Researcher: The target is the Prunus protein farnesyltransferase/geranylgeranyltransferase type-1 subunit alpha, possibly just one domain of it: MDSDEEQEWVPFKNRPEWSDVVPVEQDDGPNPVVPIAYKEEFTETMNYFRALYRADERSPRALQLTTEAIKLNSGNYTVWHFRRLILKTLSADLQNELDFTEDIAKANSKNYQL

The starting antibody Fv, numbered sequentially along each chain, is: VH: QVQLQESGPGLVKPSETLSLTCTVSGGSLTNANYGWGWIRQPPGKGLEWIGSILGLTLTIYNPSLKSRVTISVDTSKNQFSLKMNSMTAADTAVYYCARLKVLRPKESPSRVSVYLDYWGQGTLVTVSS VL: QSALTQPPSVSGAPGQRVAISCTGSSADIDEDNLFHWYQQLPRTAPKLLIYGSNKRASGVPDRFSGSQSGTSASLVITGLQPEDEADYFCQSQIGDSTIVVFGTGTKVTVL

This is the structural model for those sequences.
């Protein structure tokens, strides 16, 4: 995450290829007990994830979205579940997914599994 | 308008590795709605899909070629590449790069169909000693 | 054998109707798989003609039409023109995968 200092995250709302998606905000209920200050990147990524997940859109862009979401939080079971459905639909090579999982494990050493 | 152009050697010796590059202009490789693929055509014969990359990281290969093919992407140059090991005379062909588009049927959202909406001009690769 | 079989050639006089079949092997082609078609003029790259079994690509004249029945597809050219003389390839996918397969190709000759 500090190795690619030239890489700059572009909000999904500014990506023209995502202009057809209406992001879905998290349902925290009307009065959450403690507001949690999320990074803008995580909040927007999950808003777009919810939109594609509800639509069951198993597309190449959905695969990329799950990649970005997992890099921000690799412990979200629902994101991994949807990713596996997308990979099945796209006929993914298991070696590519093993490589991705290994990279995530290296980034999260010791404490996180999915 | 998106344009694709193949580049690489026109002559490869038997048993050596073919390395081709496709340069994309008028569009971005990082657009997640598209894929990028390689197709070949032996002289006077039909089309054979070699492999594709979807979402920049997901490669899918023709099972008959998978053991000797690698497709990779260089987003900084807006290029994607083909490497094919252990070339033989049977691999002599025109090699095309192409952009893939994904069609998602509303009535079958767990299915996708892919087609190739833009093709490069092709480059002849001859395998000869 | 090939997963998608086309006749090697068809011919017609200008103004006539020709049809090109694309017969999918039931072992390889799922009934839910869509078909796409490409036109390859002599010594040129293929060009998308029909996608999603029946939709014309941009700039394709309406004399070209596609259809699908089960695991087979058909391309029809009505009002055949001399510039339609080319090779035509159908394309689909193996099973429920994204493994791409092309048909054997059909040369259309305008008499």
């Amino acid at each position: 995450m500090d190795s690619d200092e030239e890489q700059e995250w572009v909000p999904f709302k500014n990506r023209p290829e995502w202009s057809d998606v209406v992001p879905v905000e998290q349902d925290d209920g009307p009065n959450p007990v403690v507001p949690i200050a999320y990074k803008e990147e995580f909040t927007e990524t999950m808003n777009y994830f919810r939109a594609l997940y509800r639509a069951d859109e198993r597309s190449p862009r959905a695969l990329q979205l799950t990649t970005e979401a997992i890099k921000l939080n690799s412990g979200n079971y629902t994101v991994w579940h949807f990713r596996r459905l997308i990979l099945k639909t796209l006929s993914a090579d298991l070696q590519n997914e093993l490589d991705f999982t290994e990279d995530i494990a290296k980034a999260n050493s010791k404490n996180y599994q999915l | 308008q998106v344009q694709l152009q193949e580049s690489g050697p026109g002559l490869v010796k038997p048993s050596e590795t073919l390395s081709l590059t496709c340069t994309v202009s008028g569009g971005s490789l990082t657009n997640a709605n598209y894929g990028w693929g390689w197709i070949r055509q032996p002289p006077g014969k039909g089309l054979e899909w070699i492999g594709s990359i979807l979402g920049l990281t997901l490669t899918i290969y023709n099972p008959s070629l998978k053991s000797r093919v690698t497709i990779s992407v260089d987003t900084s140059k807006n290029q994607f590449s083909l490497k094919m090991n252990s070339m033989t005379a049977a691999d002599t062909a025109v090699y095309y790069c192409a952009r893939l588009k994904v069609l998602r049927p509303k009535e079958s959202p767990s299915r996708v169909s892919v087609y190739l909406d833009y093709w490069g001009q092709g480059t002849l690769v001859t395998v000869s000693s | 054998q090939s997963a998608l079989t086309q006749p090697p050639s068809v011919s017609g006089a200008p103004g006539q109707r020709v049809a090109i079949s694309c017969t999918g092997s039931s072992a390889d082609i799922d009934e839910d798989n869509l078909f796409h078609w490409y036109q390859q003029l002599p010594r040129t790259a293929p060009k998308l003609l029909i996608y999603g079994s029946n939709k014309r690509a941009s700039g394709v004249p309406d004399r070209f039409s596609g259809s699908q029945s089960g695991t087979s597809a058909s391309l029809v050219i009505t009002g055949l023109q001399p510039e339609d003389e080319a090779d035509y390839f159908c394309q689909s996918q193996i099973g429920d995968s994204t493994i791409v397969v092309f048909g054997t190709g059909t040369k259309v000759t305008v008499l």

Modeller: All structures and binding effects here are computed predictions, not experimental findings.

Researcher: VL Asn54, in CDR-L2, has no steady contact with the target. What happens to binding in the VL N54S mutant?

Modeller: It is predicted to stay put, so the starting design remains the current lead. The mutant's pose is too uncertain to interpret.

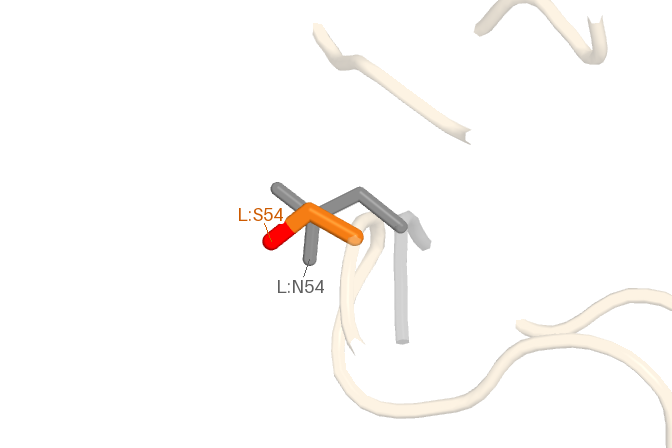
VL N54S, with the old side chain gray and the new one orange; target residues, blue in close-ups, are too distant to appear. Only one of the repeated predictions is pictured each time, with dashes for its possible hydrogen bonds; a bond that most other predictions lack is treated as absent in the text.

Researcher: VH Thr30, in CDR-H1, grazes target Glu17. Is the VH T30S mutant a stronger binder than the current lead, or a weaker one?

Modeller: Neither; predicted binding is equivalent, and Thr30 stays. Serine makes no lasting contact, suggesting that the light touch contributes little.

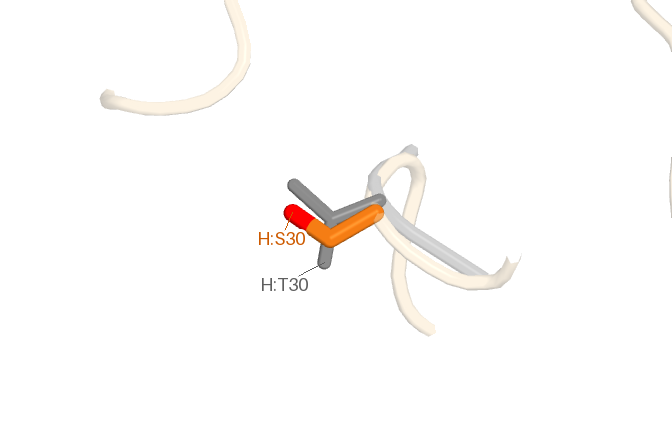
VH T30S, with no target residue near enough to draw.

Researcher: In CDR-L3, VL Ser97 brushes target Ser91. VL Thr98 rests against target Leu90, hydrogen-bonds to its backbone, and has a backbone hydrogen bond to Ser91. With VL S97G and T98K, would binding get stronger?

Modeller: No, it is predicted to weaken, and both changes are dropped. No reliable pose emerges, so contacts cannot explain the loss. Lysine may suit the greasy Leu90 poorly, or glycine may loosen the loop.

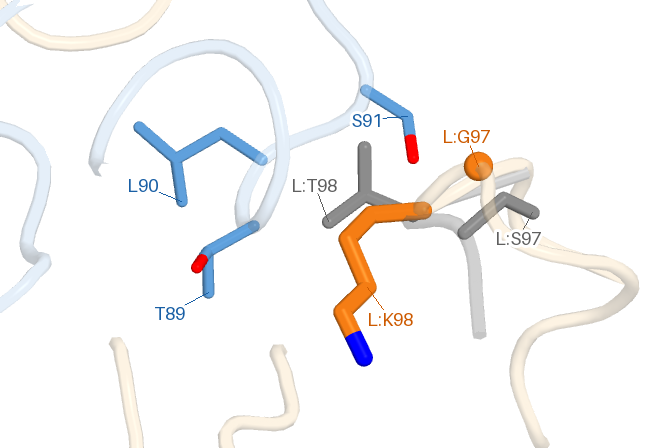
VL S97G and T98K, with target Thr89, Leu90 and Ser91.

Researcher: VH Ala32, in CDR-H1, lies against target Arg61, their backbones hydrogen-bonded. VH Leu54, in CDR-H2, touches target Pro60. Do VH A32S and L54Y improve recognition?

Modeller: Yes, predicted recognition improves greatly, and this mutant becomes the current lead. Ser32 still touches Arg61, without the hydrogen bond, and Tyr54 sits against Pro60. The pose shifts: VH Thr57 gains packing and a backbone hydrogen bond with target Asn96, and VH Leu58 trades target Leu90 for Pro60. VH Lys66 loses its salt bridge to target Asp93, and VH Ser110 its backbone hydrogen bond to target Thr89.

Aromatic rings often stack well on proline, which may help, but the effects of the two changes and the shift cannot be separated.

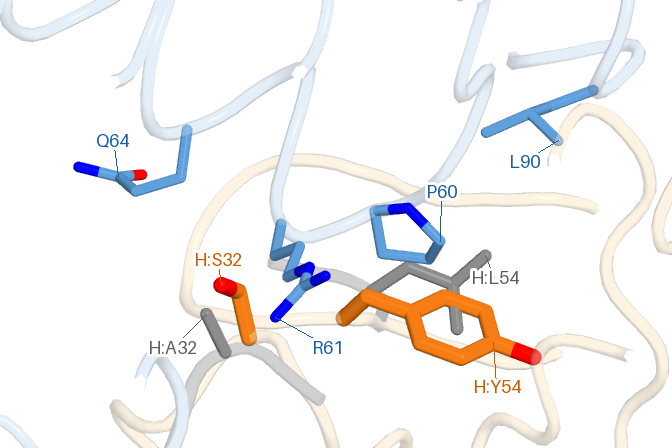
VH A32S and L54Y, with target Pro60, Arg61, Gln64 and Leu90.

Researcher: VH Asn33, in CDR-H1, hydrogen-bonds to the backbone of target Glu17, while VL Asp96, in CDR-L3, leans on target Thr89. What happens to binding with VH N33D and VL D96K?

Modeller: It is predicted to go up, and both changes join the current lead. Asp33 touches Glu17 without the hydrogen bond, and Lys96 only skims target Thr89 and Leu90. These contacts do not explain the gain.

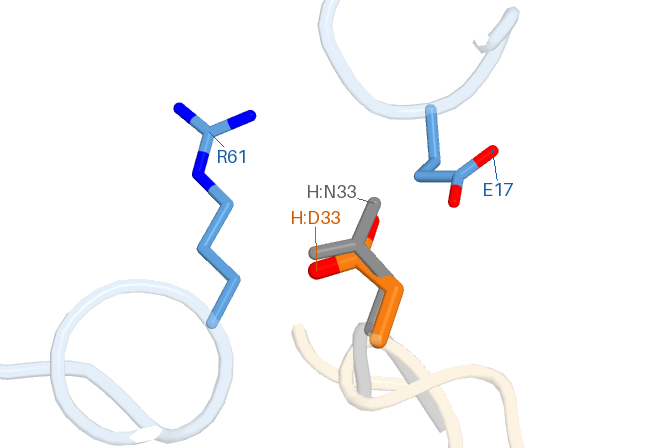
VH N33D, with target Glu17 and Arg61.

Researcher: VL Thr98 now only just reaches target Leu90. Does VL T98L make a stronger binder or a weaker one?

Modeller: A stronger one in the predictions, making it the current lead. Leu98 nestles against target Pro60 and Leu90, and its backbone hydrogen-bonds to that of Leu90. The larger nonpolar side chain probably covers this hydrophobic patch better than threonine does.

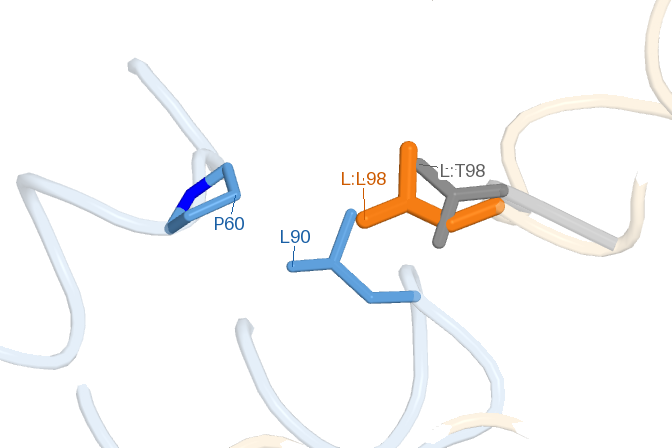
VL T98L, with target Pro60 and Leu90.

Researcher: VH Asn31, in CDR-H1, brushes target Glu17, and VH Tyr61, in CDR-H2, rests on target Asp93. If the binder carries VH N31R and Y61K, does binding strengthen?

Modeller: No, it is expected to stay about the same, so neither is kept. Arg31 lies against Glu17, Lys61 forms a salt bridge with Asp93, and VH Thr59 gains packing there too. However, the VH Lys66 bridge to Asp93, present again in the current lead, disappears. One lysine may simply replace the other.

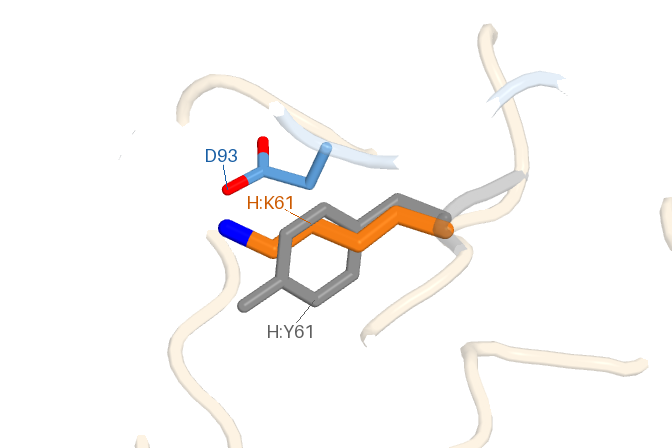
VH Y61K, with target Asp93.

Researcher: VL Val100, in CDR-L3, makes no consistent target contact. Does VL V100I improve recognition?

Modeller: No, modelled recognition is essentially unaffected, and valine stays. Isoleucine finds no steady partner either, so its extra carbon probably adds nothing to the interface.

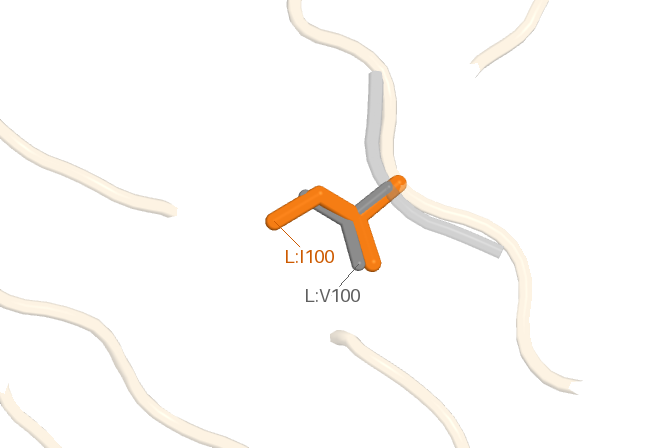
VL V100I, with no target residue close enough to show.

Researcher: In CDR-H2, VH Leu58 sits among target Pro60, Leu63 and Ala92, and VH Tyr61 touches target Asp93. What happens to binding with VH L58F and Y61F?

Modeller: It is predicted to go down, so the current lead stands. Phe58 keeps those neighbours and adds target Leu90, while Phe61 still meets Asp93, so the contacts show no obvious cause. A rigid ring may fit less well than leucine, or the tyrosine hydroxyl may matter.

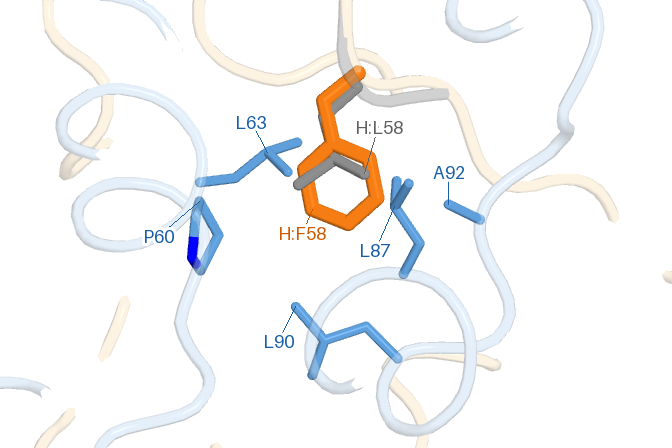
VH L58F, with target Pro60, Leu63, Leu87, Leu90 and Ala92.

Researcher: VH Tyr54 lies on target Pro60, and VL Lys96 skims target Thr89 and Leu90. Is the mutant with VH Y54W and VL K96D stronger or weaker than the current lead?

Modeller: Neither; computed binding is comparable, and both changes are set aside. Trp54 holds on to Pro60 and Asp96 rests on Thr89. Elsewhere, VH Val102 loses Pro60 and VH Arg104 loses its salt bridge to target Asp20. Either ring may serve at VH 54, and the charge at VL 96 may matter little, though opposing effects could cancel.

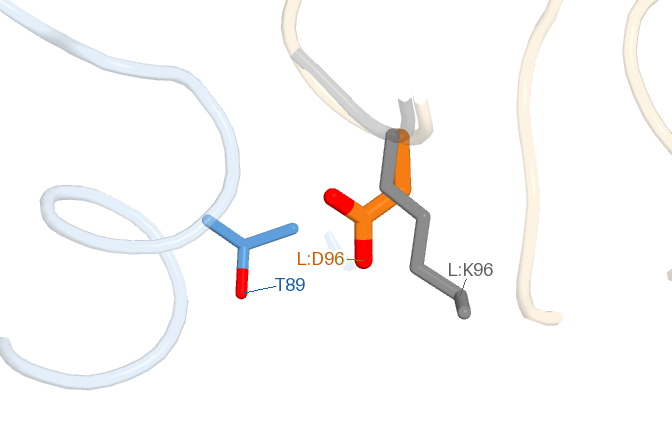
VL K96D, with target Thr89.

Researcher: VH Thr57, in CDR-H2, meets target Asn96 through packing and a backbone hydrogen bond. VH Ser110, in CDR-H3, touches target Asp56. Would VH T57L and S110A strengthen binding?

Modeller: No, predicted binding stays about level, and the current lead is unchanged. Leu57 keeps the hydrogen bond but leans on target Thr67 instead, and Ala110 still touches Asp56. A backbone bond can survive a side-chain swap, which may explain the tolerance.

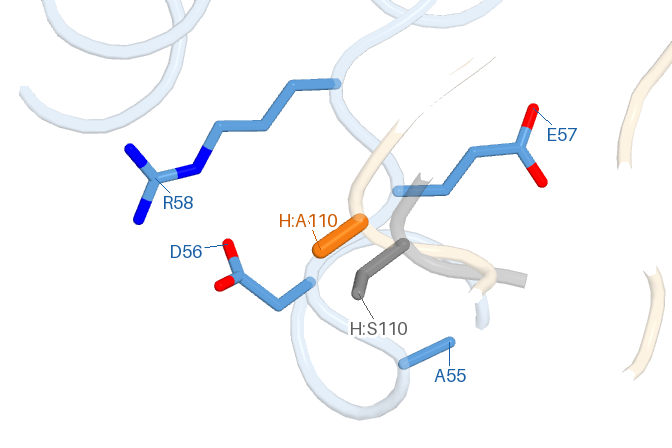
VH S110A, with target Ala55, Asp56, Glu57 and Arg58.

Researcher: VH Pro109, in CDR-H3, grazes target Glu57. Does VH P109H improve recognition?

Modeller: No, recognition is predicted to be much the same, so proline stays. Histidine has no stable target contact, suggesting a peripheral position.

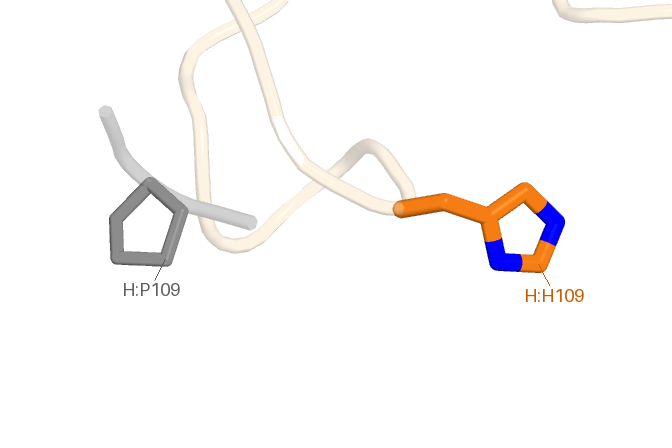
VH P109H, with the old binder laid onto the new pose and no target residue near enough to draw.

Researcher: VL Ser97 now touches target Leu90. VL Leu98 spans target Pro60 and Leu90, with a backbone hydrogen bond to the latter. What happens to binding with VL S97G and L98V?

Modeller: It is expected to fall, and neither change is carried forward. Gly97 only brushes target Thr89, Leu90 and Ser91. Val98 still touches Leu90 but loses Pro60 and the hydrogen bond. Valine is probably too short to span the patch, although glycine, present in both weakened mutants at this pair of positions, may contribute.

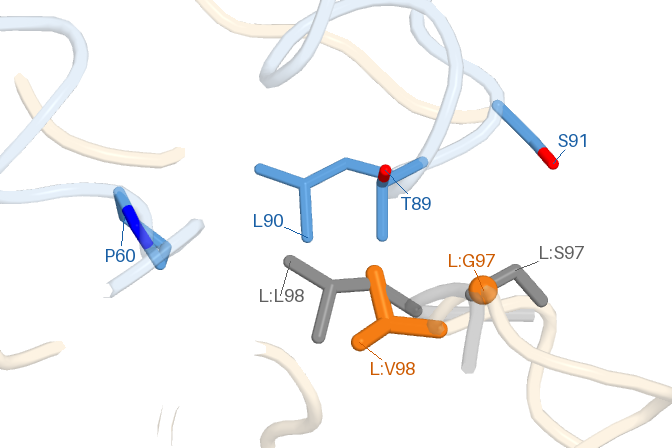
VL S97G and L98V, with target Pro60, Thr89, Leu90 and Ser91.

Researcher: VH Ser110 rests against target Asp56. Does VH S110Y give a stronger binder or a weaker one?

Modeller: Neither; modelled binding is equivalent, and serine stays. Tyr110 keeps Asp56 and adds a hydrogen bond between its backbone and that of target Arg58, while VH Arg104 loses its salt bridge to target Glu57. These may offset each other, and with alanine also tolerated, size seems unimportant here.

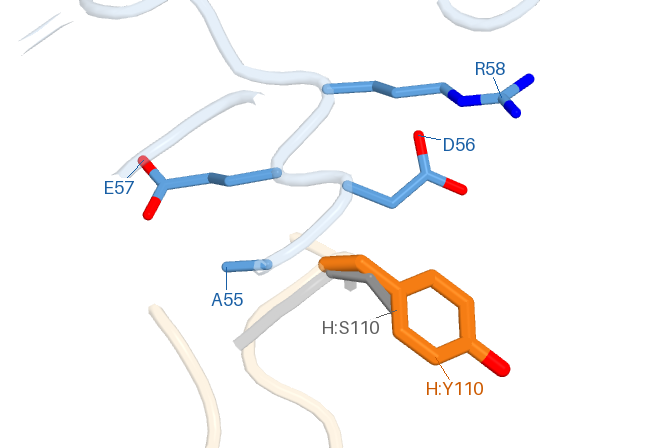
VH S110Y, with target Ala55, Asp56, Glu57 and Arg58.

Researcher: Which design is best overall?

Modeller: The one carrying VH A32S, N33D and L54Y with VL D96K and T98L. It is predicted to bind far better than the start, and its interface is modelled with confidence: VH: QVQLQESGPGLVKPSETLSLTCTVSGGSLTNSDYGWGWIRQPPGKGLEWIGSIYGLTLTIYNPSLKSRVTISVDTSKNQFSLKMNSMTAADTAVYYCARLKVLRPKESPSRVSVYLDYWGQGTLVTVSS VL: QSALTQPPSVSGAPGQRVAISCTGSSADIDEDNLFHWYQQLPRTAPKLLIYGSNKRASGVPDRFSGSQSGTSASLVITGLQPEDEADYFCQSQIGKSLIVVFGTGTKVTVL

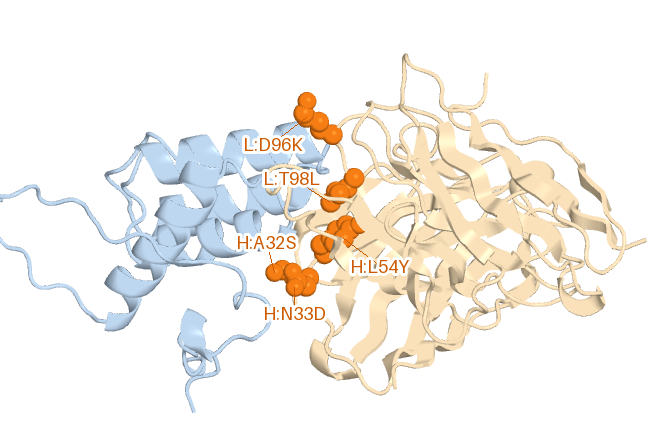
The final complex, with the target pale blue, the binder pale orange and side chains that differ from the start as orange spheres.

Researcher: What does this target want from a binder?

Modeller: The predictions favor covering the nonpolar surface of target Pro60, Leu63, Leu90 and Ala92, using leucines at VL 98 and VH 58, an aromatic ring at VH 54 and valine at VH 102. Only VL Leu98 has its benefit isolated by a single change.

Around that patch, the favored design is largely polar. VH Arg104 pairs with target Asp20 and Glu57, and VH Lys66 with target Asp93. VH Thr57 and Thr59 hydrogen-bond to target Asn96, while VH Ser32 and Asp33 meet target Arg61 and Glu17, respectively.

The predictions disfavor glycine at VL 97 combined with lysine or valine at VL 98, and phenylalanines at VH 58 and 61 together. They offer little reward for changes at the fringe, or for new bonds that come at the cost of existing ones.